The target is a bacterial DUF2284 domain-containing protein.

Target sequence: MEREPVPNNQNADRVLQKLIHLACRLGASGAKVISTEHISLEDKLADLCREPRCENYGLSISCPPHVSGPSRLRKLLKSYKYAIAIKIDIPLAVLLSTERKDIMKLLHEIVADVEQTAFKTGYLNSRSFAGGSCKEIFCHDFADCRVLAEGGGCRNPRHARPSMSGFGINVSKLMQAAGWKLKRYDSEADPDRVSTAPICGLILVG

Starting binder: MKNEKFEEYKERFEKLVEEYKKSGIDNRLFRLIKKYTIRIIRKVKKKIEKGGELTEKEAVILETNLDVLEMYLHQQ

A model of the two together, with the target as the first chain:
């Protein structure tokens, strides 16, 4: 790709629409431009990675405590105007199956590819967030995160992205900002009751 | 009989897969959900061959999977 011009506001709208269409072509069931002022960060949600402890806590550079957390992200968001929320609607039975890792890997790949495309169009500060631990998804077969253990390069720099939960992003409110309803399950819902569940990603375009 | 409903789900699945092949669309979620759906169809088929029947749980899974496959096939 040759050099891209720096976007203006009218060009930004065209780029954002291209990014939405790309996300859907890559497998998202929905994608929506939102204002970054509608992204809600809650320290309490990030603390859930610690209490109750997420089993992936501390296992990769993209998990707490190694990520910068809600406080720094809150400041950073002020320098962005636009974000893209994406969702993947997936049958719950499939999400709970041996296909889960491939589905979560696809979520990482979609947000990373959209981020890279935004970069190529002049949005050089674009950043993206997925769900699930990159250690579990990309580096399951390795003892540790190469960045943490040796200070070496990430094994999967193109596609591995941090999880929204480690930054305290309120996904329910994000879905609402995108105009999407979340179907609720009781915490004790019978796993034999099957419906769909959305998994979500976020791309800051800037 | 619930086995007639299984045959309906199987037929619907086959039509969706054929439409997908003809569409020229390449959708990774369609392929992943298709892979799982093939496994559950095979499992239920084996069970029926041994005198069992399609359960309500299996019917909900199949119907949900087929609805989502159709959604991704006709999206955009």
């Amino acid at each position: 790709m040759e050099r891209e011009p720096v976007p203006n506001n009218q060009n930004a709208d065209r780029v954002l629409q291209k990014l939405i269409h790309l996300a859907c072509r890559l497998g998202a069931s929905g994608a929506k431009v939102i204002s970054t002022e509608h992204i809600s960060l809650e320290d309490k949600l990030a603390d859930l990675c610690r209490e109750p402890r997420c089993e992936n806590y501390g296992l990769s550079i993209s998990c707490p405590p190694h990520v910068s957390g809600p406080s720094r992200l809150r400041k950073l968001l002020k320098s962005y105007k636009y974000a893209i929320a994406i969702k993947i609607d997936i049958p719950l039975a499939v999400l709970l199956s041996t296909e889960r890792k491939d589905i979560m890997k696809l979520l990482h790949e979609i947000v990373a590819d959209v981020e890279q495309t935004a970069f190529k169009t002049g949005y050089l500060n674009s950043r993206s967030f997925a769900g699930g631990s990159c250690k579990e998804i990309f580096c399951h077969d390795f003892a540790d995160c190469r960045v943490l253990a040796e200070g070496g390069g990430c094994r999967n720099p193109r596609h591995a992205r941090p999880s929204m939960s480690g930054f305290g992003i309120n996904v329910s409110k994000l879905m609402q900002a995108a105009g999407w309803k979340l179907k609720r399950y009781d915490s004790e819902a019978d796993p034999d009751r099957v419906s769909t569940a959305p998994i979500c990603g976020l791309i800051l375009v800037g | 009989m619930k086995n007639e409903k299984f045959e309906e789900y199987k037929e619907r699945f086959e039509k969706l897969v054929e439409e997908y092949k003809k569409s020229g669309i390449d959708n990774r979620l369609f392929r992943l959900i298709k892979k799982y759906t093939i496994r559950i169809i095979r499992k239920v088929k084996k069970k029926i061959e041994k005198g069992g029947e399609l359960t309500e749980k299996e019917a909900v899974i199949l119907e949900t999977n087929l609805d989502v496959l159709e959604m991704y096939l006709h999206q955009q």

Nothing here is measured in a lab; structures and outcomes alike are computed predictions.

Round 1 puts Tyr36Phe and Glu49Asp into the binder: essentially no change in predicted binding. On the binder's second helix, Phe36 rests against target Ala93, Val94 and Ser97 just as tyrosine does, suggesting that the hydroxyl is dispensable. Neither residue at position 49 has a lasting target contact. The parent, meaning the best design so far, remains the starting binder.

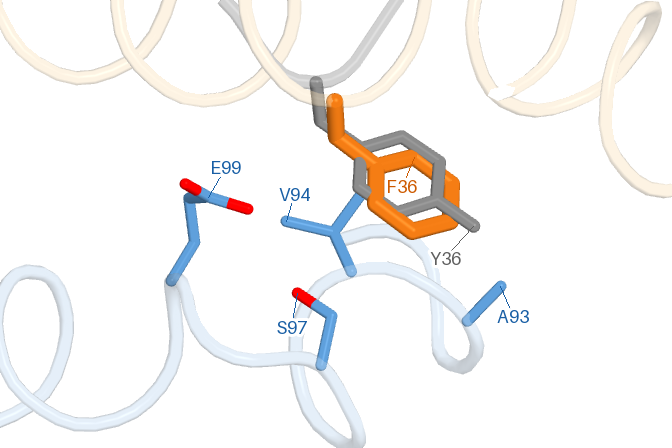
Tyr36Phe near target Ala93, Val94, Ser97 and Glu99, with the old side chain gray, the new one orange and target residues blue. Throughout, dashed lines are the polar contacts of just the one model drawn; the text goes by what most predictions agree on, which may be fewer bonds.

In round 2, as a result of Lys35Tyr and Ile61Val, predicted affinity falls. Tyr35 gives up the lysine's contact with target Glu99, and binder Arg39 loses its hydrogen bond to target Thr98. Val61, on the third helix, still meets target Ala93, so removing a positive charge beside an acid seems the likelier cause. Neither replacement is kept.

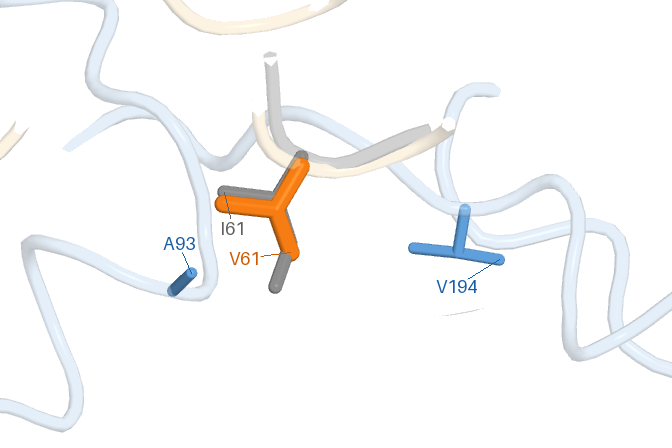
Ile61Val beside target Ala93 and Val194.

With Leu29Phe and Ile61Leu in round 3, the modelled complex seems far more loosely bound. Phe29 keeps target Gly27, Ile88 and Leu106 and adds Ile90, while Leu61 only grazes Ala93. Binder Tyr72 gains target Gly27, but binder Lys35, Tyr36 and Arg39 lose their links to Glu99, Ser97 and Thr98, respectively. The bulky ring may be displacing the second helix. The parent stands.

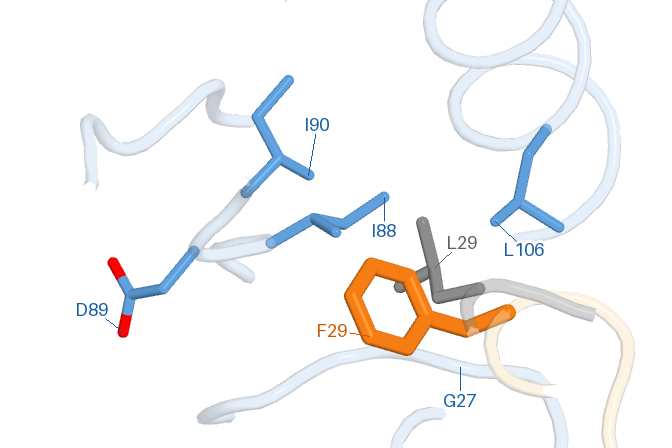
Leu29Phe among target Gly27, Ile88, Ile90 and Leu106.

The round 4 binder, with Arg28Ile and Ile61Leu, is predicted to underperform the parent. Ile28 still lies against target Leu106 but, being uncharged, cannot keep the salt bridge to Glu109. Leu61 trades target Ala93 for Val194. Either change could be responsible, and both are dropped.

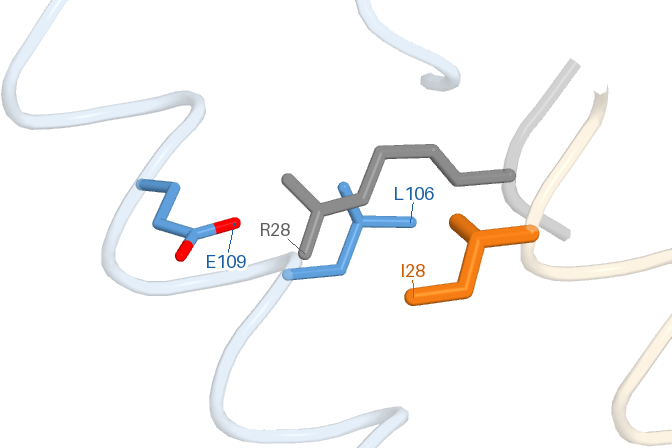
Arg28Ile with target Leu106 and Glu109.

Round 5 tries Glu11Lys and Thr64Asp: a worse binder, by prediction. Position 11, on the binder's first helix, stays out of steady contact. Thr64 touches target Pro91 and Ser195, whereas Asp64 keeps only Ser195, perhaps because a carboxylate suits the nonpolar proline ring poorly. Binder Leu29 also loses target Gly27, while binder Tyr36 gains Glu99. The parent is unchanged.

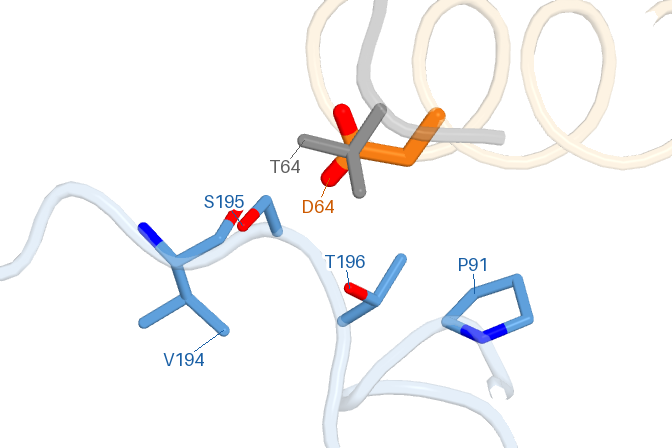
Thr64Asp near target Pro91, Val194, Ser195 and Thr196.

After Lys57Glu and Ile61Arg in round 6, computed affinity is neither clearly gained nor lost. Arg61 retains isoleucine's contact with target Ala93, plausibly through its hydrocarbon stem, and position 57 has no steady partner either way. Elsewhere, binder Lys35 leaves target Glu99 for a salt bridge with Asp102, and several packing contacts reshuffle. Neither replacement goes forward.

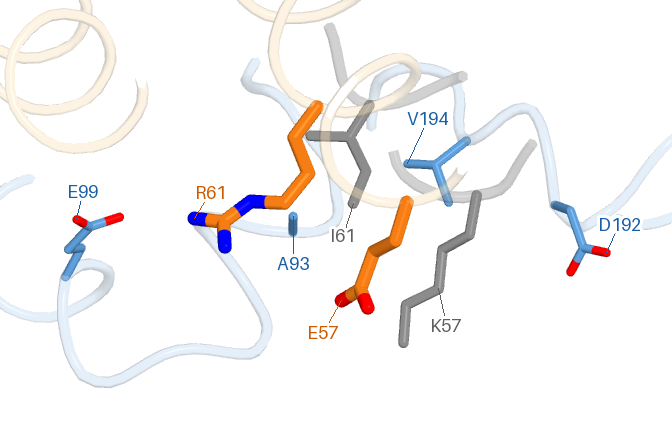
Ile61Arg and Lys57Glu with target Ala93, Glu99, Asp192 and Val194.

With Asp26Glu and Gln75His, both in binder loops, the round 7 model seems about as tightly bound as the parent. Gln75 hydrogen-bonds to the backbone of target Ala28, whereas His75 merely brushes Ser29, so that bond appears to contribute little. Neither acid at position 26 engages the target consistently. The parent stays.

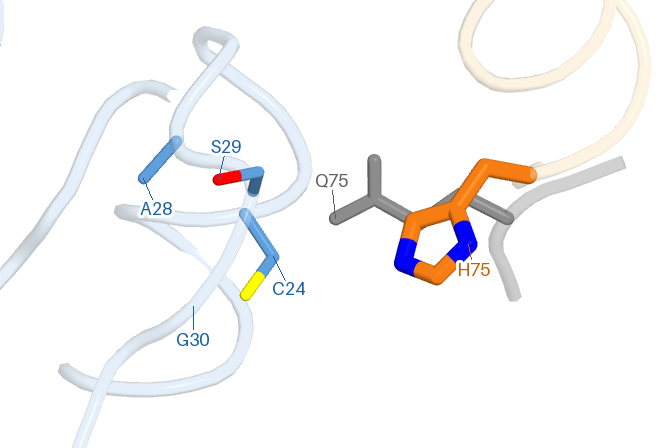
Gln75His beside target Cys24, Ala28, Ser29 and Gly30.

In round 8, the binder with Arg28Lys and Leu32Ala is expected to roughly match the parent. Lys28 does both of arginine's jobs, leaning on target Leu106 and pairing with Glu109. Ala32 gives up leucine's packing against target Asp102 and Ile103 and only skims Glu99 and Ile103. The contacts do not explain why this costs so little. The pair is not adopted.

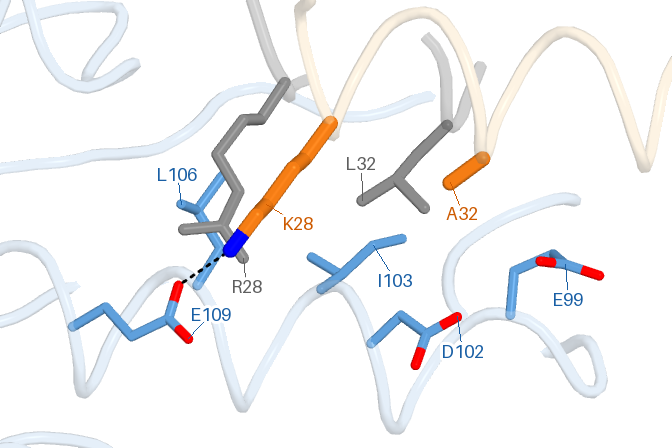
Arg28Lys and Leu32Ala facing target Glu99, Asp102, Ile103, Leu106 and Glu109.

Round 9 brings Leu32Arg and Tyr36Ala: a predicted weaker binder. Arg32 keeps target Asp102 and Ile103 and adds a salt bridge to the aspartate. Ala36, however, reaches only target Val94, leaving Ala93 and Ser97. Losing the broad ring probably outweighs the new charge pair, though the two effects are not separated. Both replacements are discarded.

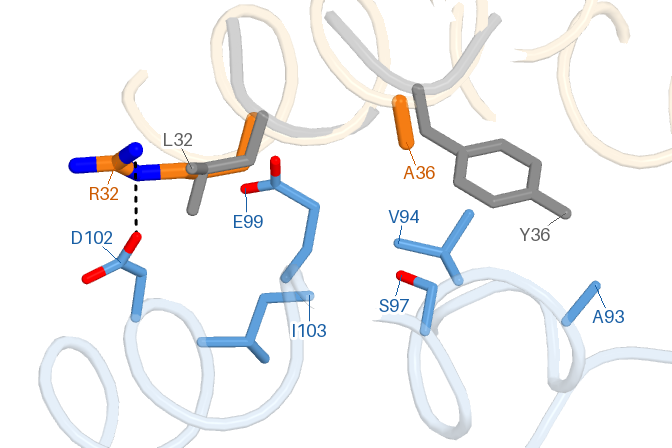
Leu32Arg and Tyr36Ala with target Ala93, Val94, Ser97, Asp102 and Ile103.

In round 10, as a result of Leu29Thr and Lys43Glu, predicted affinity rises. Where Leu29 sits against target Gly27, Ile88 and Leu106, Thr29 keeps Ile88 and hydrogen-bonds to the Gly27 backbone. A small side chain with both a hydroxyl and a methyl may suit this border between loop backbone and nonpolar surface. Target Glu99 also gains a salt bridge from binder Lys35 and contact from Tyr36. Position 43 has no steady target contact before or after, but its charge reversal could still contribute. This design becomes the parent.

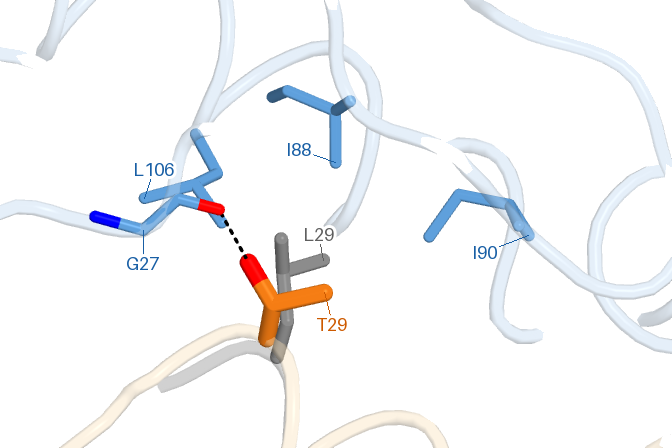
Leu29Thr among target Gly27, Ile88, Ile90 and Leu106.

With Arg28Lys and Leu32Ile in round 11, the modelled complex seems more tightly bound. Lys28 preserves the contacts with target Leu106 and Glu109. Ile32, which branches closer to the backbone than leucine, holds target Asp102 and Ile103 and adds Glu99, while binder Lys35 moves its salt bridge from Glu99 to Asp102. The fit of isoleucine is a plausible cause, but neither replacement is tested alone. Both pass into the new parent.

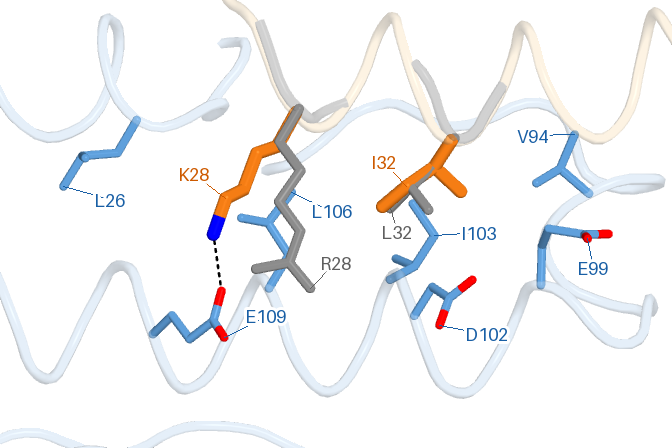
Leu32Ile and Arg28Lys facing target Glu99, Asp102, Ile103, Leu106 and Glu109.

The round 12 binder, carrying Asp26Trp and Tyr72Lys, is predicted to fall short of the parent. Trp26 loses the aspartate's faint touch on target Arg25. Tyr72 lies on target Ser29 and hydrogen-bonds to the Asp89 backbone; Lys72 bonds instead to the backbone of Gly27 and Ala28. Binder Ile33 also loses target Ile90. New contacts from binder Ile32 to target Leu106 and from binder Glu63 to target Arg193 apparently do not compensate. The parent is retained.

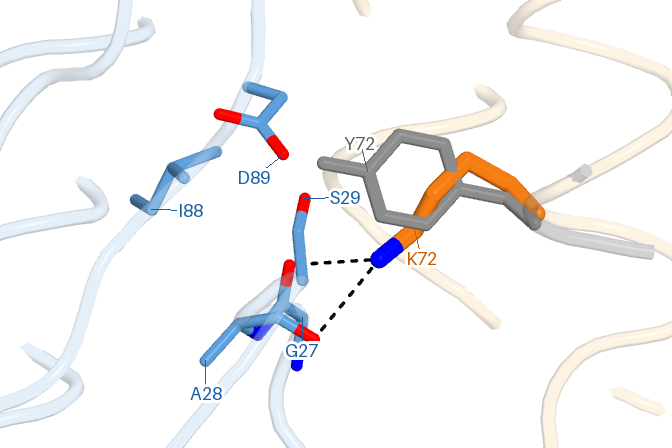
Tyr72Lys near target Gly27, Ala28, Ser29 and Asp89.

Round 13 tests Asn27Thr and Ile32Tyr: a worse binder in the prediction. In the binder loop, Thr27 settles on target Gly27, which asparagine only grazes. Tyr32 keeps target Asp102 and Ile103 but exchanges Glu99 for Leu106, and binder Lys35 gives up its Asp102 salt bridge to rest against Glu99. The ring may be too large for this spot. Neither replacement is kept.

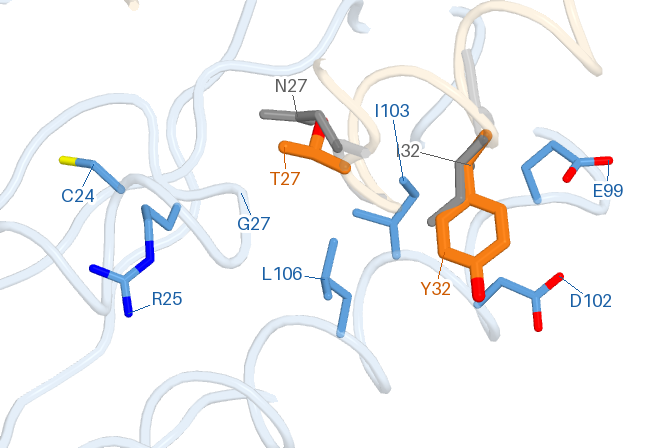
Ile32Tyr and Asn27Thr with target Cys24, Gly27, Glu99, Asp102, Ile103 and Leu106.

Following Thr64Tyr and Asn65Val in round 14, computed affinity drops. Tyr64 keeps target Ser195, extends to Arg193 and Val194 and hydrogen-bonds to the Arg193 backbone, but it leaves Pro91. Val65 touches that proline, as asparagine does. Both replacements tried at binder position 64 lose Pro91, hinting that this contact matters more than the added ones. The parent holds.

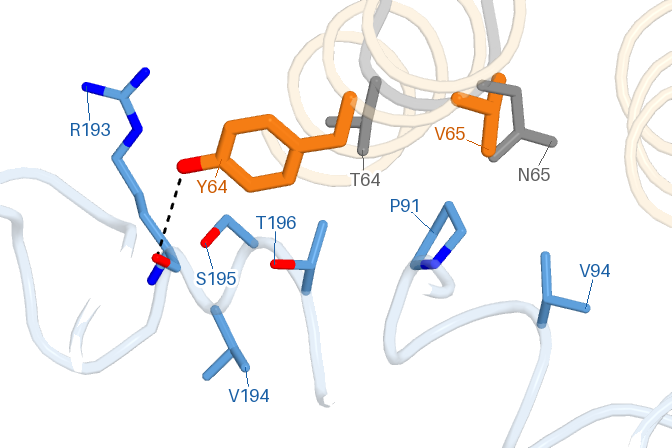
Thr64Tyr and Asn65Val beside target Pro91, Arg193, Val194 and Ser195.

With Arg39Gln and Ile61Tyr in round 15, the predicted complex seems more loosely bound. Shorter and neutral, Gln39 hardly reaches target Glu99, with which arginine forms a salt bridge. Tyr61 maintains the contact with target Ala93, so the missing charge pair is the more likely explanation. Both replacements are set aside.

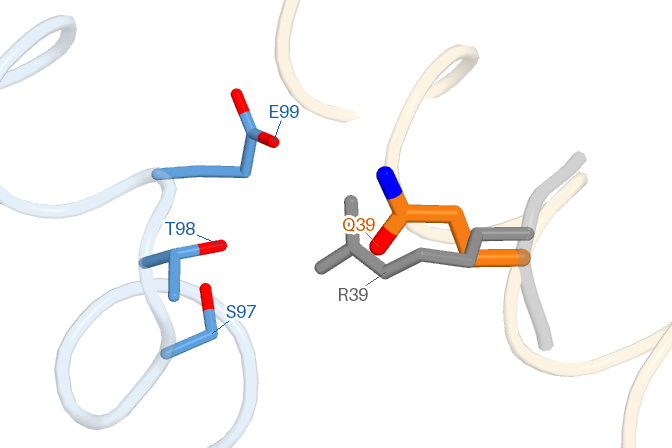
Arg39Gln near target Ser97, Thr98 and Glu99.

The best design overall comes from round 11. It carries Arg28Lys, Leu29Thr, Leu32Ile and Lys43Glu, has a confidently modelled interface, and is predicted to bind far better than the starting binder.

Final binder: MKNEKFEEYKERFEKLVEEYKKSGIDNKTFRIIKKYTIRIIREVKKKIEKGGELTEKEAVILETNLDVLEMYLHQQ

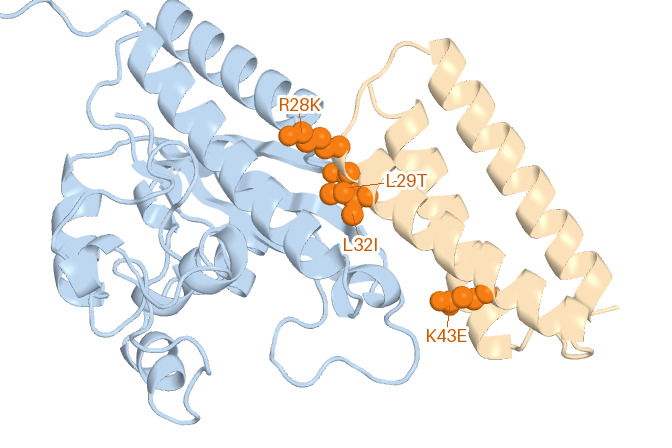
The whole final complex, with the target pale blue, the binder pale orange and the side chains that differ from the start as orange spheres.

Since every round pairs two replacements, preferences at single positions are inferences. The predictions favor positive side chains along the binder's second helix facing the target's acids: Lys28 or Arg28 with Glu109, Lys35 with Asp102 or Glu99, and Arg39 with Glu99. Between them, they favor a small hydrogen-bonding residue at 29 for the target's Gly27 backbone, isoleucine at 32 against Ile103, and an aromatic ring at 36 over Ala93, Val94 and Ser97.

Target Pro91 is surrounded by binder Ile33, Thr64, Asn65 and Val68, all uncharged and modest in size, although positions 33 and 68 are never varied. Tyrosine is favored at binder position 72, where it reaches the target's Asp89 backbone, while position 61 tolerates arginine and 75 histidine. The predictions argue against removing the interface's positive charges, stripping the rings from 36 or 72, placing an acid at 64, or putting aromatic bulk at 29, 32 or 64, even where it makes new contacts.